# Minibinder substitutions against an Xcc1710-like domain

The binder covers a surface made of strands, flanking helices and short loops, where nonpolar side chains lie among arginines and glutamates. This surface belongs to an Xcc1710-like domain-containing protein from an uncultured bacterium, and the sequence shown may be a single domain of it.

Target sequence: MCPKCVIAAFPLNNLPHSCLHPCPMKLHSTSPTGLLAVTAYDATGIAVNGRRLERSFILTPQRLIEDWAPTSWQALCEADMAVLASLNCPVVLLGTGAQQHFPPPALLRPLMAQRVGVEVMDSFAACRTYNILVAEGRDVAAALILGA

Starting binder, 94 residues: QKRPFFFFRYLLDYLNKKNGGDIKEIIKLRRKINKAFEKELDKYIDKIEKMSDKEIEKLLKKILKKTLDKYLGDDIDDKDLKKMYKNIFINLLF

The predicted pose of the binder on its target:
Amino acid sequence: MCPKCVIAAFPLNNLPHSCLHPCPMKLHSTSPTGLLAVTAYDATGIAVNGRRLERSFILTPQRLIEDWAPTSWQALCEADMAVLASLNCPVVLLGTGAQQHFPPPALLRPLMAQRVGVEVMDSFAACRTYNILVAEGRDVAAALILGA
Amino acid sequence: QKRPFFFFRYLLDYLNKKNGGDIKEIIKLRRKINKAFEKELDKYIDKIEKMSDKEIEKLLKKILKKTLDKYLGDDIDDKDLKKMYKNIFINLLF
């Protein structure tokens, strides 16, 4: 729970869910057993085990992949999705930037063909969900688009 | 061939925000909701192949709202509901 956000806030563009997304946060900071976790974020970047990233990346409990570089959800291409399919993770959280945007279903086809569960959300919801799943011991990847 | 649908992870974020605190209880509740949703969806699985995309989405919204109302009460707003059933729909493609 973000302690600095007013949950009962407004019905418009800066609404209760925006408090969950752009709010600067320190997340539960104890990095268990050398696994990679999101430790903070704000509107411009995401920190993984204290290291700040300001461009798109893929995160698994074991790997940080920084050469995955879509600049927006509209820029996603088949090559980007093929990298996600190559991870051998049963679950991929696709963070599409500040808001949830569903890419064309055809782009998800490589993941679906490999029985990868894909879930689309804004990038900061993906950070929070990733940390929950890692804390449960689940094998998960977060593909996080920043800059849109 | 039918496979068990495993679940929309947006629900974990939603439950964590709403209830707070105990991640293990949040995961347990999500699993309960997921099992109930899958049981209801299974009644339609043979018919889904013959349904249009619009019909499938309407069905998913109906089942999801019924299931969430049972476990969470009657206060999930339509915006959050849509984020969830859209993800379910995408995972039913192929």

All structures here are models, and every effect on binding is predicted from their interfaces rather than measured.

At the start, the binder's helix 1 lies across the target's strand residues Val91, Leu93 and Glu119 and its helix spanning Ala125 to Leu133. Helix 2 reaches target Glu136, while helix 4 and the C-terminus cover target Phe102, Pro105 and Met112. Each round makes substitutions in the incumbent, the best binder so far, and is judged against it.

## 1. Phe6→Pro

Phe6→Pro, in the binder's N-terminal loop, leaves predicted binding about the same. The phenylalanine rests against target Gly117, whereas proline finds no lasting partner and the binder settles a little differently. That ring contact appears dispensable. The starting design remains the incumbent.

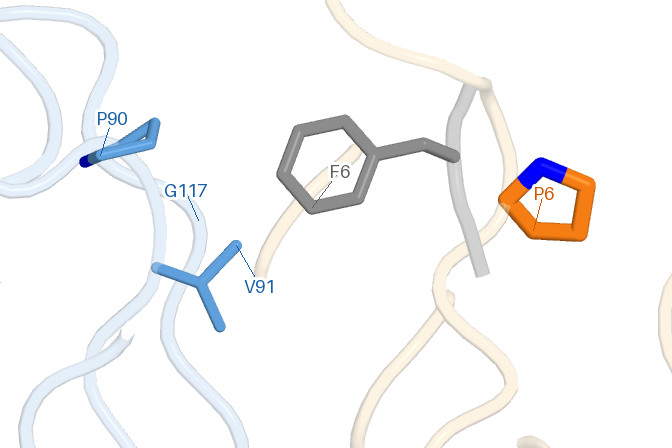
Phe6→Pro with target Pro90, Val91 and Gly117, showing the old side chain in gray, the new one in orange and target residues in blue. Throughout, dashed lines are the polar contacts of just the one model drawn; the description keeps to bonds found in a majority of the models.

## 2. Phe7→Met

One position along the loop, Phe7→Met makes no appreciable difference to predicted binding. Both the ring and the flexible methionine only graze target Glu119, so although the binder moves, there seems little to gain or lose. Phe7 stays.

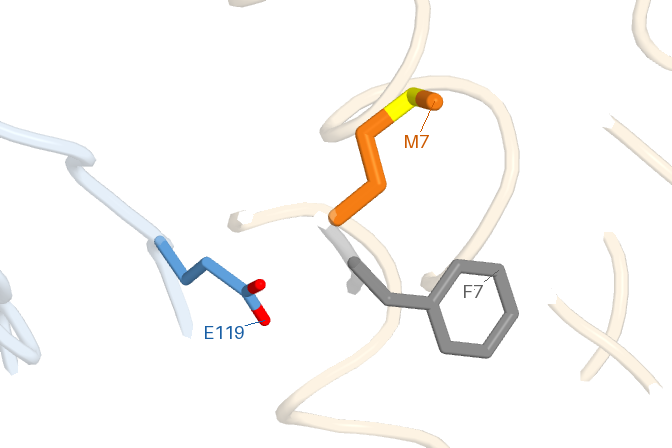
Phe7→Met beside target Glu119.

## 3. Lys17→Arg

Lys17→Arg in helix 1 gives a predicted gain. The lysine has no persistent partner, and the arginine sits near target Arg128, a pairing of positive charges that would ordinarily be unfavorable. Elsewhere, binder Asn91 comes into contact with target Met112. The local contacts do not explain the gain, but Arg17 joins the incumbent.

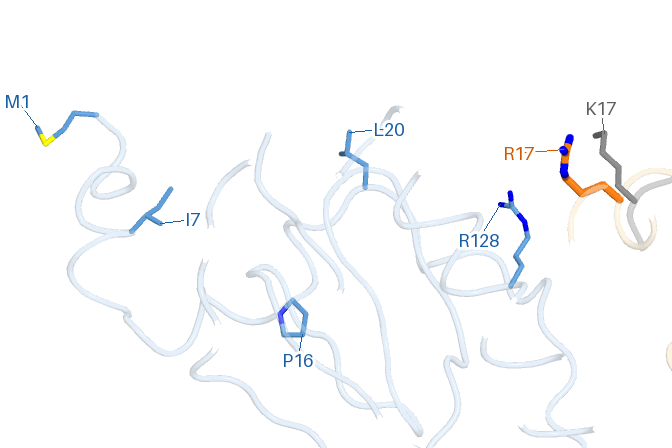
Lys17→Arg with target residues including Pro16, Leu20 and Arg128.

## 4. Leu12→Arg

Predicted binding is far weaker with Leu12→Arg, also in helix 1. Leucine nestles against target Ile132 and Leu133, and with arginine the binder can no longer be placed reliably. The likely cause is a long, charged side chain forced onto a hydrophobic patch, where it would shed water with little compensation. Leu12 is retained.

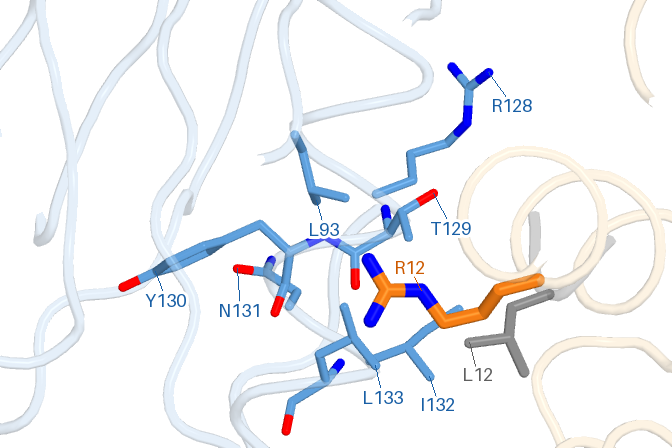
Leu12→Arg, with the variant laid onto the earlier design's pose, near target Arg128, Thr129, Ile132 and Leu133.

## 5. Asn16→Tyr/Arg30→His

Asn16→Tyr/Arg30→His, in helices 1 and 2 respectively, is predicted to diminish binding. Tyrosine keeps the asparagine's contact with target Ile132 and extends to target Arg128. Histidine removes a positive charge from the vicinity of target Arg138 but engages nothing in its place. Both changes look reasonable locally, yet binder Leu93 loses touch with target Pro105. The loss cannot be assigned to either substitution, and neither is kept.

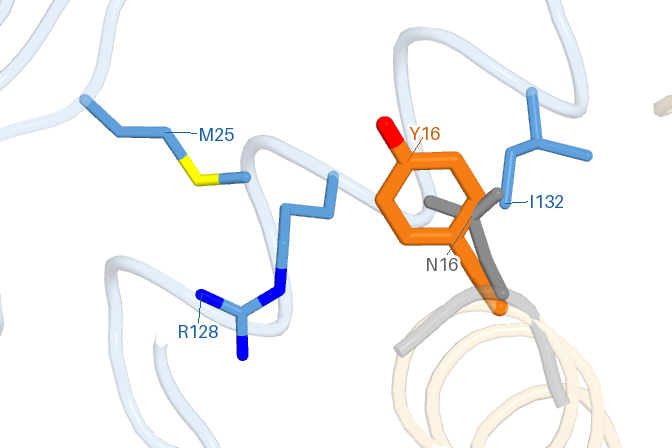
Asn16→Tyr with target Met25, Arg128 and Ile132, the old binder laid onto the new pose.

## 6. Arg17→Glu/Ile27→Asn

The pair Arg17→Glu/Ile27→Asn brings a predicted loss. Glutamate might be expected to attract target Arg128, but it forms no stable contact. In helix 2, asparagine replaces the isoleucine's packing against target Glu136 with a hydrogen bond.

The binder also repositions. Its Phe5 reaches target Val91 and Leu133, and its Phe7 makes a backbone hydrogen bond to target Glu119, while its Arg9 gives up packing with target Leu93 and Glu119. Better charge matching and new hydrogen bonds are evidently not enough here, and the incumbent stands.

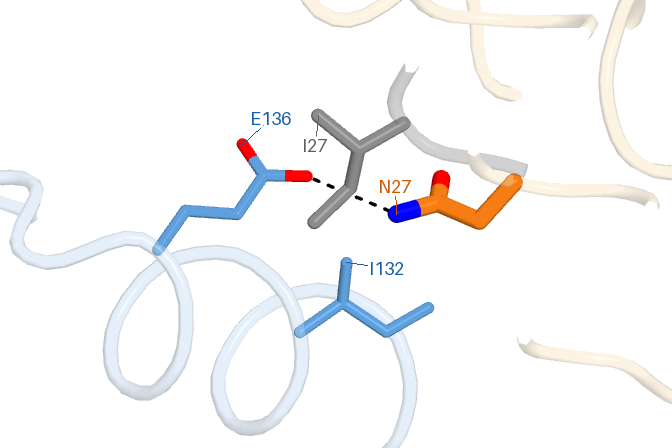
Ile27→Asn beside target Ile132 and Glu136.

## 7. Phe7→Ile/Arg17→Lys

With Phe7→Ile/Arg17→Lys, predicted binding is weaker. Isoleucine skims target Glu119 as phenylalanine does, and lysine, like arginine, lies near target Arg128, so the contacts offer no explanation. Since this undoes round 3, losing Arg17 is a plausible cause, though the isoleucine may contribute. Both substitutions are dropped.

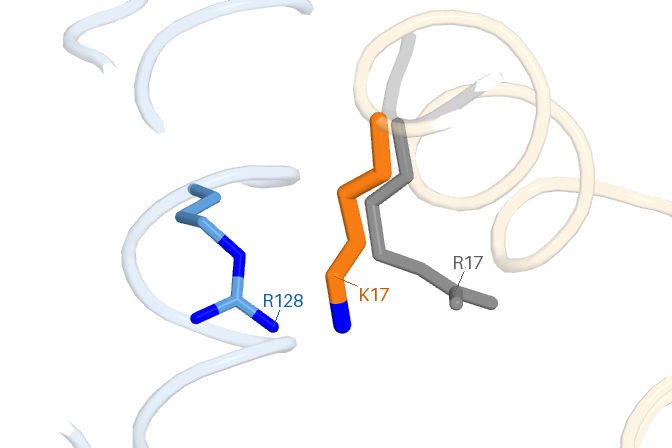
Arg17→Lys next to target Arg128.

## 8. Asn87→Leu

A large predicted loss follows Asn87→Leu in helix 4. The asparagine fits against target Phe102 and Glu119 and hydrogen-bonds to the backbone of target Val120. Leucine is similar in size but has no amide to make that bond, and the modelled complex has no dependable arrangement. This suggests that the site needs a polar partner for the target's strand. Asn87 stays.

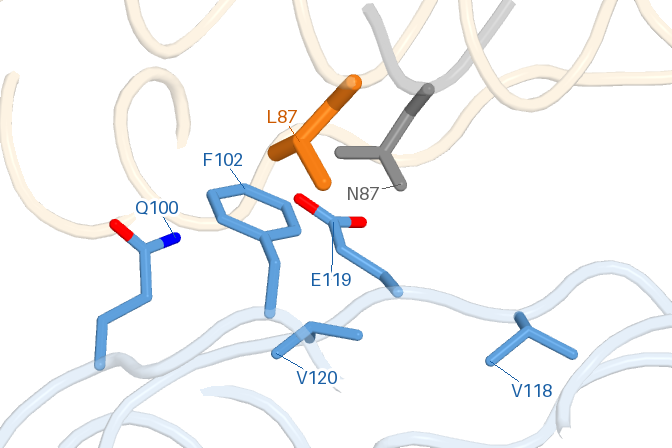
Asn87→Leu among target Gln100, Phe102, Val118, Glu119 and Val120.

## 9. Asn87→Ala

Asn87→Ala is predicted to diminish binding sharply. Alanine still touches target Phe102, but the Glu119 contact and the bond to the Val120 backbone disappear, and binder Asn91 parts from target Met112. Because both a small and a larger nonpolar side chain fare badly, the missing amide is a likelier explanation than crowding. The incumbent keeps its asparagine.

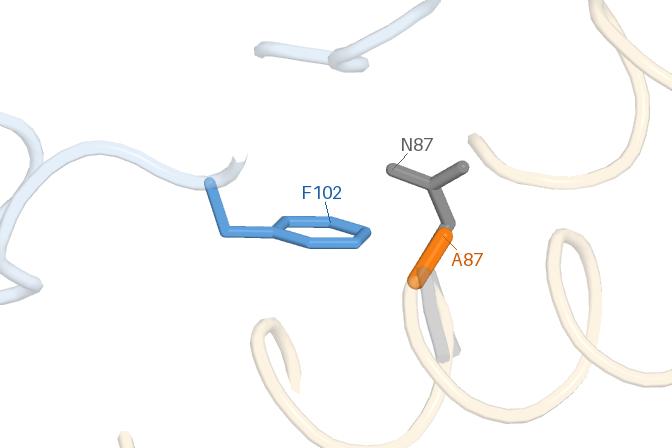
Asn87→Ala beside target Phe102, the old binder laid onto the new pose.

## 10. Asn91→Gln

Predicted binding is stronger with Asn91→Gln, one turn further along helix 4. Asparagine contacts target Met112 and hydrogen-bonds to the backbone of target Val118, whereas the longer glutamine only brushes those residues and Glu119. New packing appears elsewhere, between binder Ile23 and target Ile132 and between binder Phe94 and target Leu108. The benefit may therefore come from how the rest of the binder seats itself. Gln91 is carried forward.

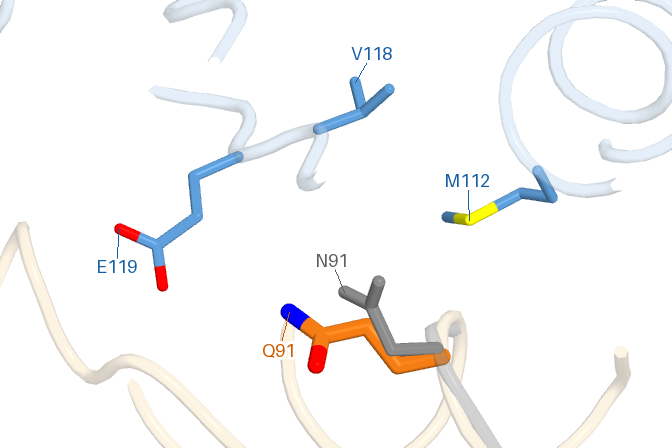
Asn91→Gln with target Met112, Val118 and Glu119, the old binder laid onto the new pose.

## 11. Ile27→Leu/Phe94→Tyr

Ile27→Leu/Phe94→Tyr, in helix 2 and at the C-terminus, produces a large predicted loss. Leucine preserves the contact with target Glu136. Phe94 lies against target Pro105, Leu108, Arg109 and Met112, and tyrosine keeps these except for Leu108. As the binder moves, its Arg31 loses a salt bridge to target Glu136, although its Arg9 gains target Thr129 and its Ile90 gains target Met112.

A hydroxyl may suit the largely nonpolar site around binder position 94 poorly, but the two substitutions are not tested separately. Neither is adopted.

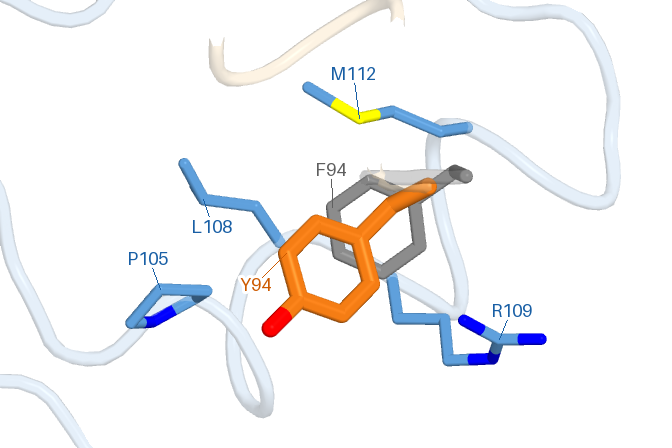
Phe94→Tyr against target Pro105, Leu108, Arg109 and Met112.

## 12. Pro4→Lys/Ile90→Met

Pro4→Lys/Ile90→Met is predicted to boost binding. In the N-terminal loop, proline makes glancing contact with target Arg115, and lysine holds no partner. In helix 4, isoleucine meets only target Phe102, while methionine also reaches Leu108, Met112, Val118 and Val120 as the binder adjusts its position. A longer, flexible side chain filling this hydrophobic hollow is an appealing explanation, though a contribution from Lys4 cannot be excluded. Both enter the incumbent.

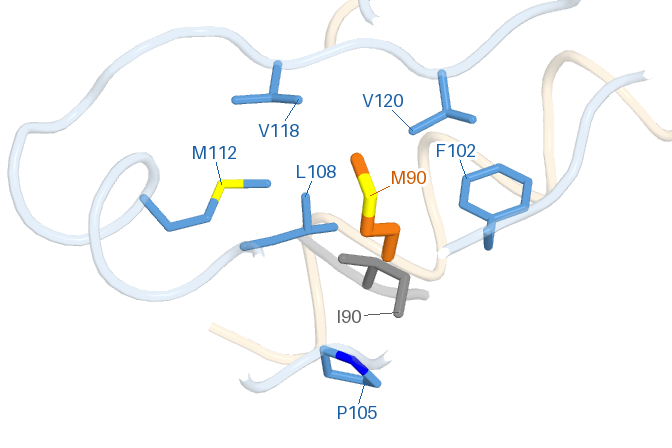
Ile90→Met among target Phe102, Pro105, Leu108, Met112, Val118 and Val120.

## 13. Phe7→Tyr

Predicted binding is essentially unchanged by Phe7→Tyr. In the current incumbent this loop residue rests on target Gly117 and Glu119, and tyrosine retains only Gly117. The site seems to tolerate a hydroxyl without rewarding it, so Phe7 remains.

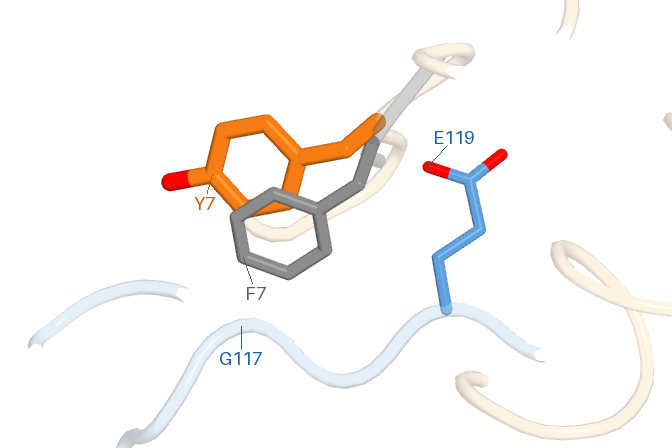
Phe7→Tyr near target Gly117 and Glu119.

## 14. Asn16→Gln/Phe94→Trp

Asn16→Gln/Phe94→Trp results in weaker predicted binding. Glutamine maintains helix 1's contact with target Ile132. The bulkier tryptophan keeps target Pro105, Leu108 and Met112 but loses Arg109. Nearby, binder Met90 separates from target Met112 and binder Leu93 from target Pro105, even as binder Gln91 gains a hydrogen bond to the target's Val118 backbone. The larger ring may disturb its neighbors' packing, though Gln16 could share responsibility. The pair is set aside.

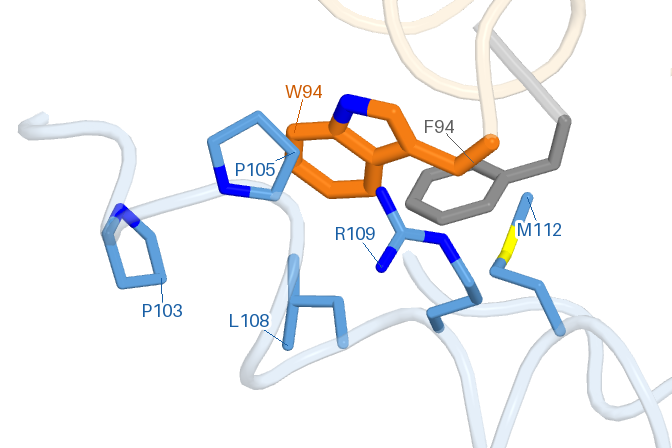
Phe94→Trp with target Pro103, Pro105, Leu108, Arg109 and Met112.

## 15. Phe8→Met/Arg9→Leu

Where the loop enters helix 1, Phe8→Met/Arg9→Leu yields a predicted gain. Phe8 makes a backbone hydrogen bond to target Glu119, which methionine only grazes. Arg9 lies across target Val91, Glu119, Thr129 and Leu133, with its charge near target Arg138. Leucine sits against target Leu93, Glu119 and Leu133 and preserves position 9's backbone hydrogen bond to Glu119. Binder Ile27 also picks up target Ile132.

Leucine plausibly suits this nonpolar patch better and avoids repulsion from Arg138, but its effect cannot be separated from that of Met8. Both are carried forward.

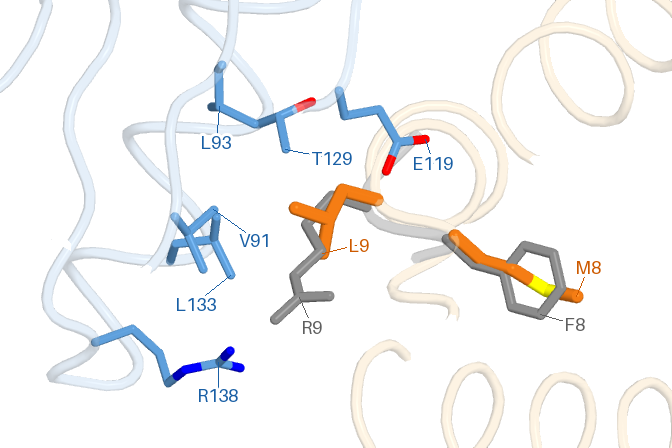
Phe8→Met/Arg9→Leu with target Val91, Leu93, Glu119, Thr129, Leu133 and Arg138.

## 16. Ile27→Val

Shortening the helix 2 side chain with Ile27→Val has little effect on predicted binding. Valine still meets target Glu136 but falls short of Ile132, which suggests that the isoleucine's extra reach adds little. The incumbent is unchanged.

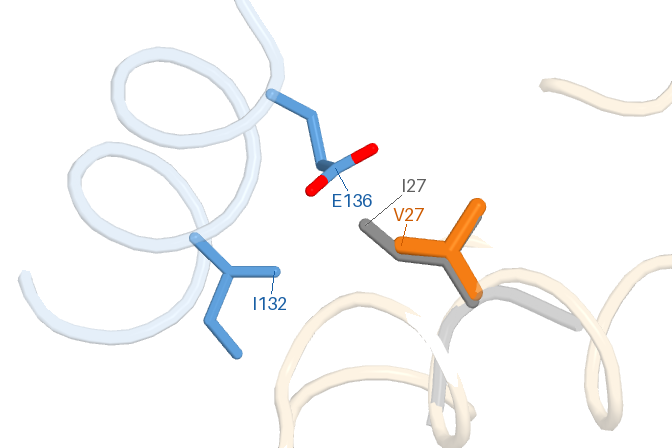
Ile27→Val beside target Ile132 and Glu136.

## 17. Phe7→Asp

Phe7→Asp is roughly neutral for predicted binding. The ring now lies on target Val91 and Gly117, whereas aspartate merely skims target Glu119. Binder Phe6 takes over the Val91 contact, and binder Asn87 loses its packing against target Val120. The neighboring ring may compensate, letting the loop accept even a negative charge. Phe7 is kept.

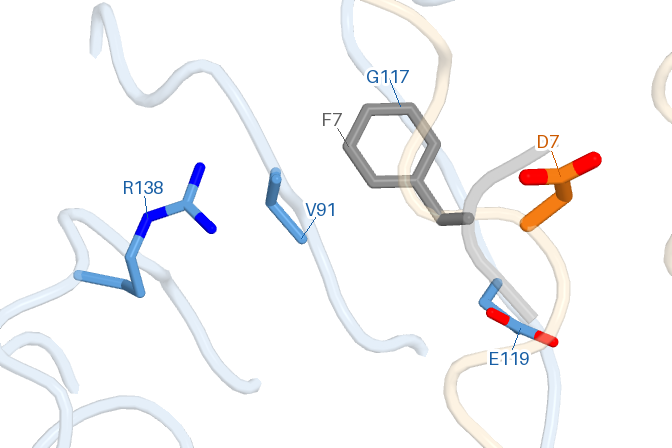
Phe7→Asp with target Val91, Gly117, Glu119 and Arg138.

## The resulting design

The best design overall is the incumbent from round 15, carrying Pro4→Lys/Phe8→Met/Arg9→Leu/Lys17→Arg/Ile90→Met/Asn91→Gln. Its predicted binding is much stronger than that of the starting binder, and its interface is modelled with confidence.

Final sequence: QKRKFFFMLYLLDYLNRKNGGDIKEIIKLRRKINKAFEKELDKYIDKIEKMSDKEIEKLLKKILKKTLDKYLGDDIDDKDLKKMYKNIFMQLLF

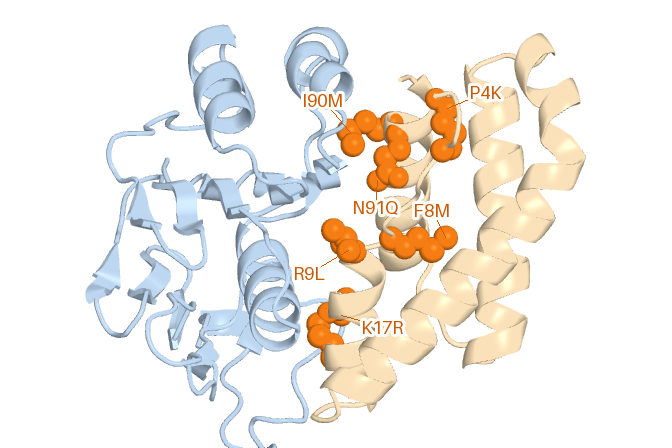
The whole final complex, with the target in pale blue, the binder in pale orange and side chains that differ from the start as orange spheres.

## What this target wants from a binder

The predictions favor nonpolar side chains on two target patches. On one, binder Leu9 and Leu12 cover target Leu93, Ile132 and Leu133. On the other, binder Met90, Leu93 and Phe94 cover target Phe102, Pro105, Leu108 and Met112. Leu9 and Met90 each arrive with a second substitution, so their individual value is inferred.

Among polar residues, the clearest predicted preference is for binder Asn87, whose amide bonds to the target's Val120 backbone. The final model also has backbone hydrogen bonds from binder Leu9 and Tyr10 to target Glu119, and a salt bridge from binder Asp13 to target Arg128. Binder Arg17 and Gln91 are favored for reasons their own contacts do not reveal. Binder positions 6 and 7 are tolerant, and position 27 accepts isoleucine or valine.

The predictions argue most firmly against arginine at binder position 12 and nonpolar replacements for Asn87. Tyrosine or tryptophan at position 94 also warrants caution, although each is tested only as part of a pair.